# Designing a minibinder against a type 11 methyltransferase

The target is Methyltransferase type 11 from Ktedonobacterales, possibly a single domain of it.

Target sequence: MSDIANQQYLLGNQYQNAEKLNVRIQLHQRFSQNKYDWHRWIFDHLAFTPGAKVLELGCGPAHLWQRNLDRLPSDSSITLSDFSAGMLDEARQTLAKSSYPFTFQVIDAQAIPLPDQSLDMVIANHMLYHVPDRQKALAEIQRVLKPTGRFYAATNGRDNLKEIRELFHQVAGNYLWGEQGQLSFHLEMGEEELRQHFASVEVIRNEDQLVVTEAEPLIDYILSGSAGKDLTDEQKATLAEIIERQIATQGAVRIQKVAGLFVVHG

Starting binder sequence: MDYFFALDDLEDAIEFLKKALKIFEDGKREELYKELAALYDEAEMFKDHGSYSFMKMLVLFKRVGRVLRKHQ

Predicted complex (target, then binder):
């Protein structure tokens, strides 16, 4: 097969992958009841002290800061970190138009190369549930925080999107996201886990709902993952029938969105 | 906020990158192969260190597309 044909094939597959992500984005954009930006909501709760020394672990493409460039603290030292150098390159590009003096550093949360009690604020959003040794990461976060410092961590609640999991289970007899349909670190268990390391743990919930009034976007969402793609034609037809019936009889399929922010110190 | 798909998306990216690397393993497209190999290594690091989210996977897929188009 020619190199041109191979590259066209790969670009077609990449387009298909991008479309499945767009399907997921569109479901939330169209049917979420709360339109307030998630990164602005998180930032509303960040309490910067004068001259704060700030570290974000697992910063990804730096959307937290991008969405809040209009209100960055003028005298803070902000380090954005990820263990992936490539992701930090993306973070630099995301923030390239800002003159704010962000520092970028490759850091594994399990071994933070900073002194004891050197930080006023640590942020770890949507990353703790995937850390291989989370207890080690939490101990490192506690170690680098000043006694007056604060740790912030966003994650999802146990019941986030549970109606989607229930719909899939009804059709397939198993769970859309495997046997591990729950995060290892969600709002409910994470509070207890954090209290093993920190004296004060506050949970600030952000609850929302998808009110899905059209069947196809929800069907497409469910089919966009590998488990959904494994459904038989008969199972797909049953899924569509159930969703369409709920819309017809109840006006919509209503799906919980549960997320929140831990505010932690001590 | 759809972190539930993040591992699924990461595994899809790894599978895609393995397939792409196998297609170009003959060395005729050396620069493309090197860039795809770097993305593959990064995706495997995400899996090993648990550093994946929906936004990171979205960015990863976009980077793959940019690499493929750059060498088109």
């Amino acid at each position: 097969m020619s190199d041109i044909a191979n590259q066209q094939y790969l670009l077609g597959n990449q387009y298909q992958n991008a479309e499945k992500l767009n399907v997921r984005i569109q479901l939330h954009q169209r049917f979420s009841q709360n339109k307030y930006d998630w990164h602005r909501w998180i930032f509303d709760h960040l309490a910067f002290t004068p001259g704060a020394k700030v570290l974000e672990l697992g910063c990804g493409p730096a959307h937290l800061w991008q969405r809040n460039l209009d209100r960055l603290p003028s005298d803070s030292s902000i380090t954005l970190s990820d263990f992936s150098a490539g992701m930090l390159d993306e973070a630099r590009q995301t923030l390239a138009k800002s003159s704010y003096p962000f520092t970028f550093q490759v850091i594994d949360a399990q071994a933070i190369p900073l002194p004891d009690q050197s930080l006023d604020m640590v942020i770890a959003n949507h990353m703790l549930y995937h850390v291989p040794d989370r207890q080690k990461a939490l101990a490192e976060i506690q170690r680098v925080l000043k006694p007056t410092g604060r740790f912030y961590a966003a994650t999802n609640g146990r019941d986030n999107l549970k109606e989607i999991r229930e719909l899939f289970h009804q059709v397939a007899g198993n769970y859309l996201w495997g046997e591990q349909g729950q995060l290892s670190f969600h709002l409910e268990m994470g509070e207890e886990e954090l209290r093993q390391h920190f004296a004060s743990v506050e949970v600030i919930r952000n609850e929302d709902q998808l009110v899905v009034t059209e069947a196809e976007p929800l069907i497409d969402y469910i089919l966009s993952g590998s488990a959904g793609k494994d459904l038989t034609d008969e199972q797909k037809a049953t899924l569509a029938e159930i969703i369409e019936r709920q819309i017809a009889t109840q006006g919509a399929v209503r799906i919980q969105k549960v997320a929140g922010l831990f505010v932690v110190h001590g | 906020m759809d972190y539930f798909f993040a591992l699924d998306d990461l595994e899809d990216a790894i599978e895609f990158l393995k397939k792409a690397l196998k297609i170009f393993e003959d060395g005729k497209r050396e620069e493309l192969y090197k860039e795809l190999a770097a993305l593959y290594d990064e995706a495997e690091m995400f899996k090993d260190h648990g550093s994946y989210s929906f936004m990171k996977m979205l960015v990863l897929f976009k980077r793959v597309g940019r690499v493929l188009r750059k060498h088109q």

All structures and binding outcomes described here are computer predictions, not measurements.

## The first two helices and nearby loops

Step 1 makes K28A and E42Q in the starting binder and is predicted to weaken binding sharply. Binder Lys28 only grazes target Asp3, while Glu42, in the binder's second helix, hydrogen bonds to target Ser84. Neutral glutamine might accept that bond less well, but the variant cannot be placed reliably on the target, so neither mutation can be singled out. The start remains the working design.

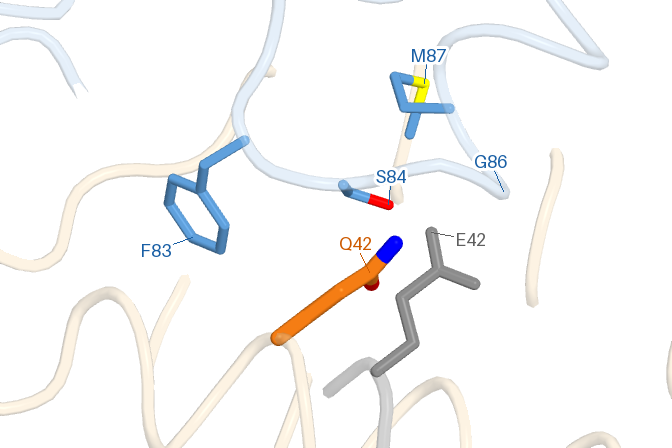
E42Q laid onto the earlier design's pose, with the old side chain gray, the new one orange, and target Phe83, Ser84, Gly86 and Met87 blue. In every panel, a dashed line is a polar contact in that particular model; some don't hold up in repeat predictions, and the text doesn't count them.

Step 2, F5A with K19E, leaves predicted binding about unchanged and is not kept. Phe5, in the binder's first helix, rests against target Arg24, Leu176, Trp177, Tyr221 and Gly225, and alanine gives up most of that contact. Meanwhile, binder Glu19 hydrogen bonds to target Tyr9, which lysine hardly reaches. A gain may be offsetting a loss, so Phe5 is not shown to be dispensable.

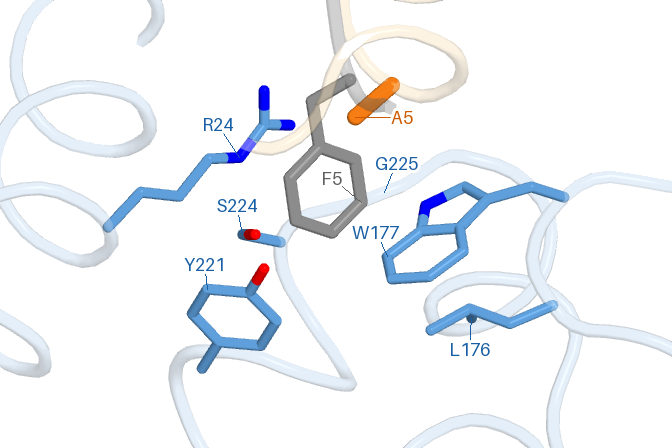
F5A among target Arg24, Leu176, Trp177 and Tyr221.

Step 3 introduces S53N, which is expected to enhance affinity. Serine in this binder loop has no lasting contact with the target, whereas asparagine hydrogen bonds to the backbone of target His126. Its longer amide side chain probably spans a gap that the hydroxyl cannot. S53N enters the working design.

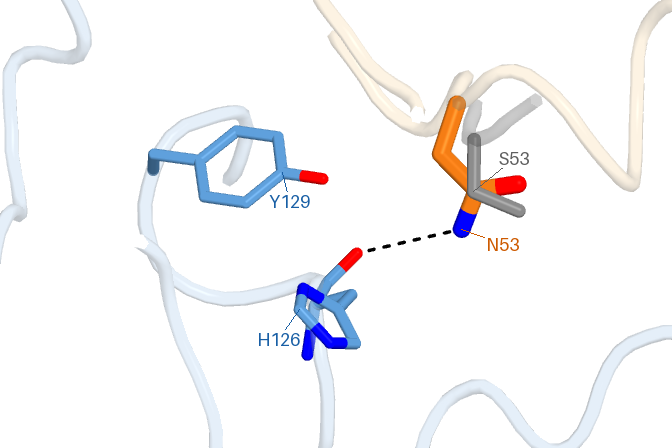
S53N beside target His126 and Tyr129.

Step 4 pairs A6L with F16R, for a large predicted loss. Binder Phe16 lies against target Leu10, Asn13 and Gln14; arginine retains only Asn13, and binder Ile23 also parts from target Leu10. Binder position 6 makes no stable contact before or after. Reduced cover of the hydrophobic target leucine could matter, but so could added bulk at position 6. Both mutations are dropped.

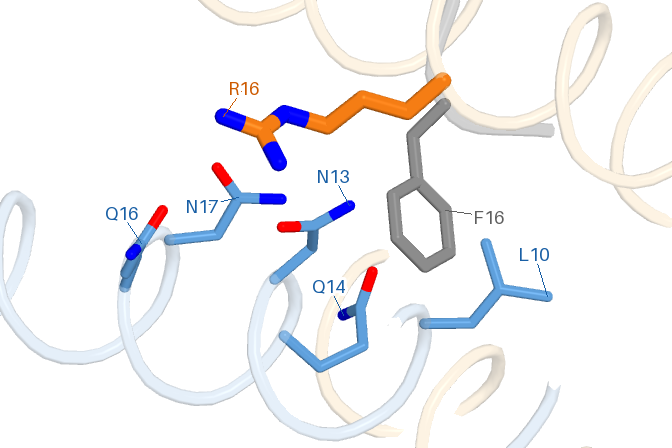
F16R near target Leu10, Asn13 and Gln14.

In step 5, M45L comes out roughly level in the prediction and is not adopted. Methionine in the binder's second helix contacts target Phe83 and Ser84, while leucine meets only Phe83. This patch seems to accept either nonpolar side chain.

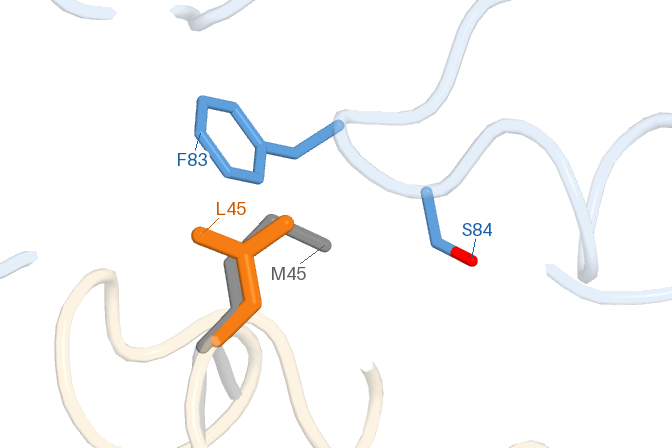
M45L with target Phe83 and Ser84.

Step 6 combines D12L and G50L and is expected to reduce affinity greatly. Leucine cannot replace the salt bridge from binder Asp12 to target Lys20. It may also crowd the binder loop where Gly50 skims target His130, Val131 and Pro132. Both explanations are tentative, because the variant's placement is uncertain. The working design stands.

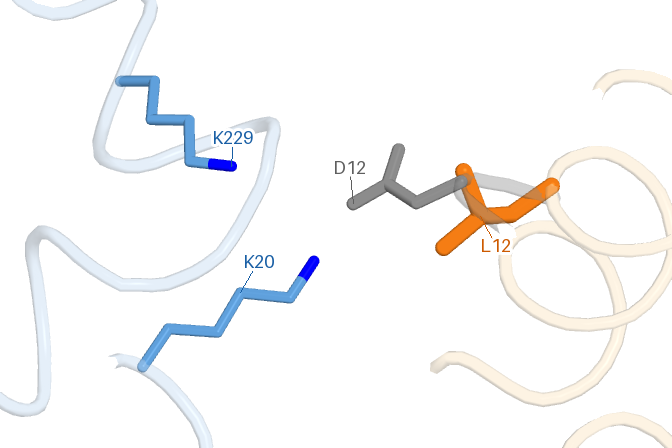
D12L laid onto the earlier design's pose, near target Lys20 and Lys229.

## The N-terminal segment and the region around binder Tyr52

Step 7, M1H with A6V, comes out behind in the prediction and is set aside. Binder Met1 makes a backbone hydrogen bond with target Asn156 and leans on target Ala259; histidine merely brushes Asn156. Binder Val6 finds no steady partner, and the salt bridge from binder Asp9 to target Lys20 disappears. A looser terminus is one possible cause, although this pair, like that of step 4, also enlarges binder Ala6.

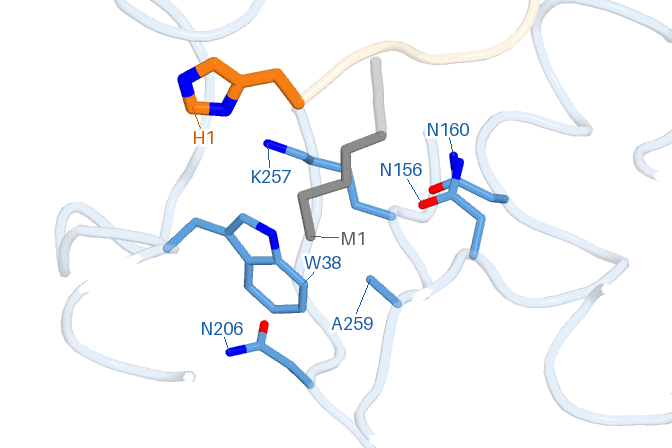
M1H near target Trp38, Asn156 and Ala259.

Step 8 makes F5P and N53E, which together are predicted to weaken binding. Binder Pro5 reaches target Trp177 and Gly181 but covers less than the aromatic ring does. Binder Glu53 loses the bond to the target His126 backbone, perhaps because a carboxylate, unlike an amide, cannot donate a hydrogen bond. Either change could be responsible, and neither is kept.

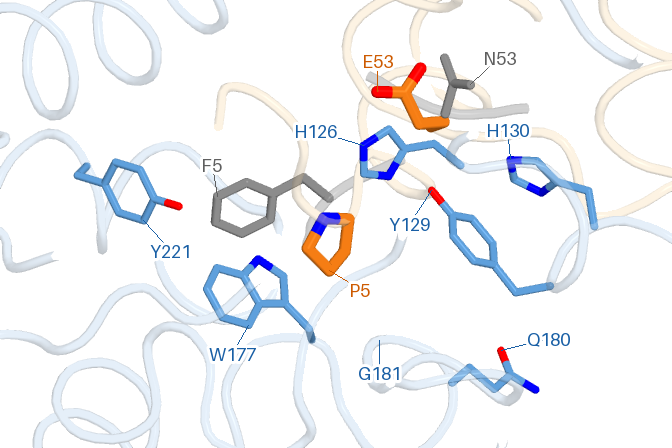
F5P and N53E with target His126, Tyr129, Trp177 and Gly181.

With D8Y, step 9 brings a predicted loss. Aspartate in the binder's first helix hydrogen bonds to the backbone and side chain of target Ser226. Tyrosine exchanges this for contact with target Trp177, which apparently does not repay the loss of a close polar fit. Binder Asp8 stays.

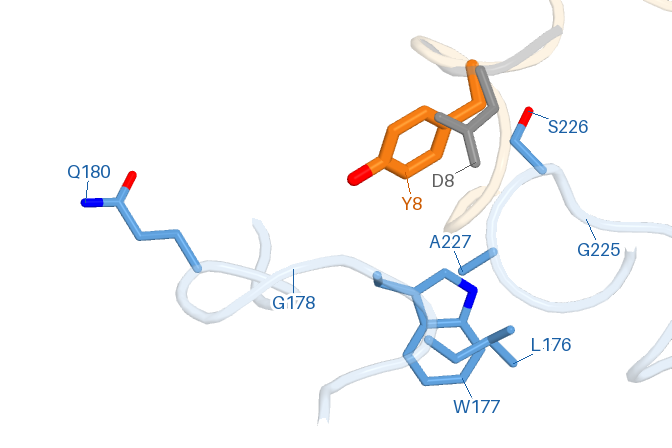
D8Y near target Trp177 and Ser226.

Step 10 tests Y52S, and expected affinity falls steeply. Serine preserves the binder loop's backbone hydrogen bond with target His130 but lacks the ring that lies against that residue. Contacts with target Asn156, Tyr129 and Arg24 are also lost elsewhere, suggesting that the ring helps seat the binder as a whole. The working design retains Tyr52.

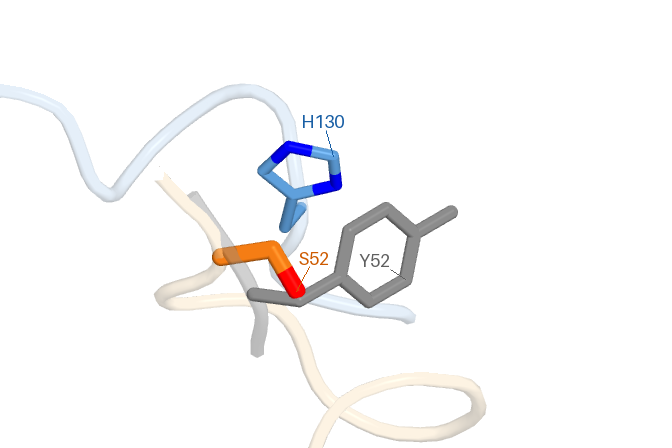
Y52S beside target His130.

Step 11 joins F4W to F54D, with little change in predicted binding. Binder Trp4 keeps target Leu161 and Trp177, extends to target Asn160 and Gly181, and hydrogen bonds to the latter's backbone. In the binder's third helix, Asp54 forfeits phenylalanine's contacts with target Leu21, Arg24 and Ile25, a largely nonpolar surface. The effects may cancel, and the pair is not carried forward.

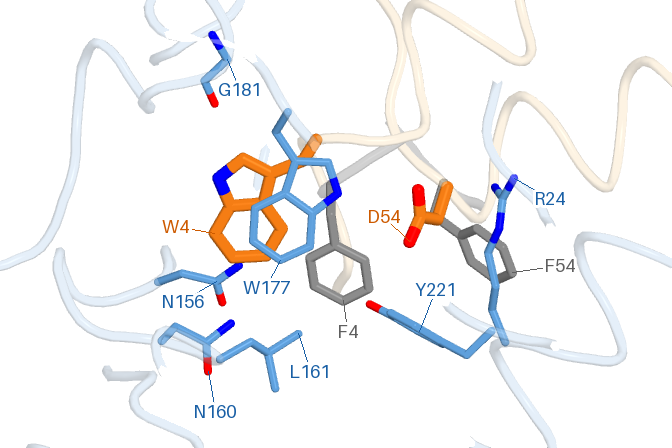
F4W and F54D with target Arg24, Asn160, Leu161, Trp177 and Gly181.

Step 12, Y3D with F16L, is predicted to strengthen binding. Binder Tyr3 contacts target Tyr129 and Leu183; aspartate loses Leu183 but hydrogen bonds to target His126 and Tyr129. Binder Leu16 keeps target Asn13 and Gln14 while releasing Leu10, so that contact, also lost in step 4, appears nonessential. Elsewhere, binder Arg29 gains a salt bridge to target Asp3, and binder Asp9 loses its bridge to target Lys20. The new polar bonds may explain the result, but the credit cannot be divided. Both mutations join the working design.

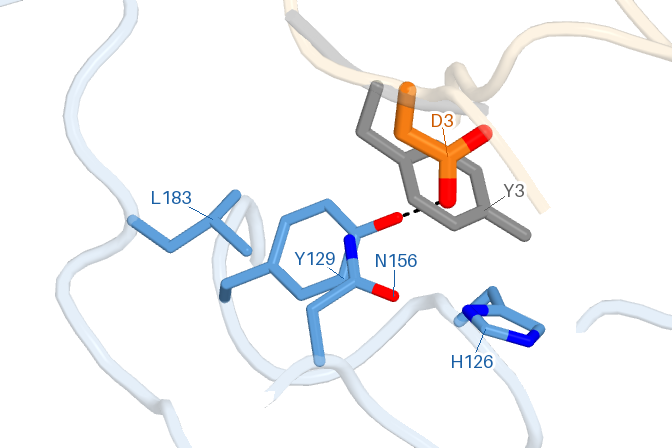
Y3D among target His126, Tyr129, Asn156 and Leu183.

## The surfaces around target Leu10 and Phe83

Step 13 makes L16R and L68I, and expected affinity holds about steady. Binder Arg16 forms hydrogen bonds with target Tyr9, Asn13 and Gln16. Binder Ile68 keeps target Leu10 but loses leucine's contact with target Leu11 and its backbone bond with target Gln7. Polar gains may balance these losses, and arginine at binder position 16 is not always accompanied by the drop seen in step 4. Neither mutation is retained.

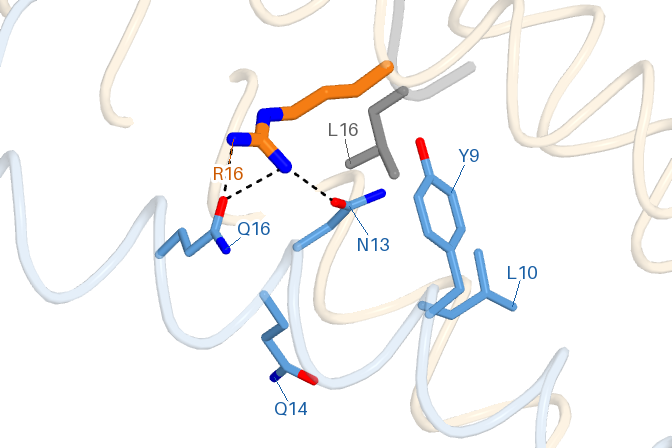
L16R near target Tyr9, Asn13 and Gln16.

Step 14 combines M45G and D48K in the binder's second helix and comes out ahead in the prediction. Glycine gives up most of methionine's contact with target Phe83, while lysine, like the aspartate before it, scarcely reaches target Pro132. The contacts do not explain this result. Both mutations are carried forward.

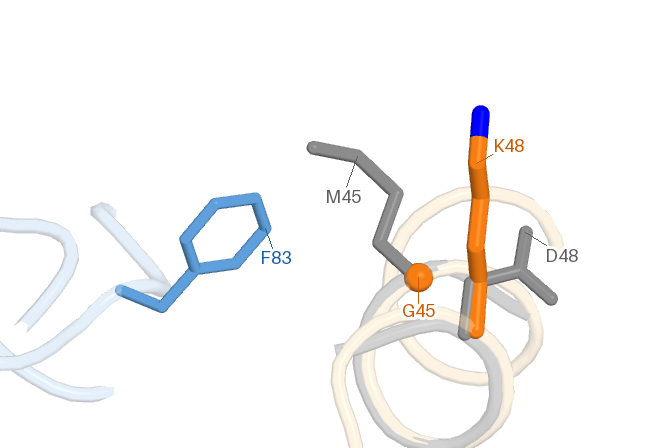
M45G and D48K with target Phe83.

In step 15, K56I is expected to reduce affinity. Lys56, in the binder's third helix, lies along target Gly60 and Met87 and forms a salt bridge with target Asp82. Isoleucine keeps only Met87. The site appears to suit a long hydrocarbon stem with a positive tip, and the lysine stays.

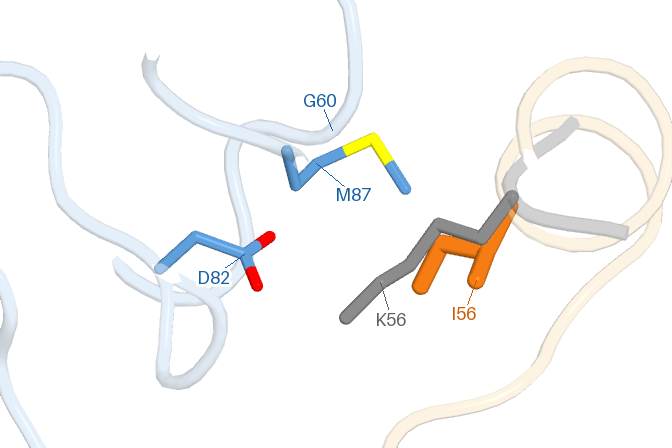
K56I among target Gly60, Asp82 and Met87.

## The whole interface

The best design is that of step 14, carrying Y3D, F16L, M45G, D48K and S53N. It is predicted to bind far better than the start, and its interface is modelled with confidence.

Final binder sequence: MDDFFALDDLEDAIELLKKALKIFEDGKREELYKELAALYDEAEGFKKHGSYNFMKMLVLFKRVGRVLRKHQ

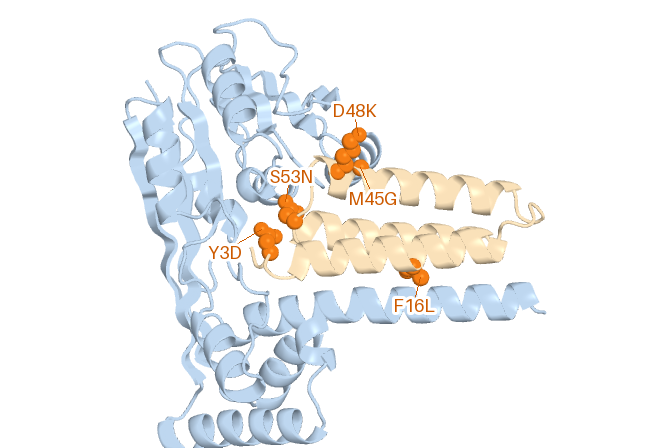
The final complex, with the target pale blue, the binder pale orange, and side chains that differ from the start as orange spheres.

Single mutations show most clearly what the predictions favor in the binder: aspartate at 8 to hydrogen bond with target Ser226, an aromatic ring at 52 against target His130, an amide at 53 for the target His126 backbone, and lysine at 56 opposite target Asp82. Paired mutations support binder Asp3 with Leu16, and Gly45 with Lys48.

Less directly, the predictions favor keeping bulky hydrophobic groups at binder positions 4 and 5 around target Trp177, at 54 against target Leu21, and at 68 against target Leu10. They also suggest retaining binder Asp12 for target Lys20 and binder Glu42 for target Ser84.

They disfavor trading the polar groups at binder positions 8 and 56 for hydrophobic contact, or removing the ring at 52. Enlarging binder Ala6 or Gly50 also looks risky, though each is tested only alongside another mutation.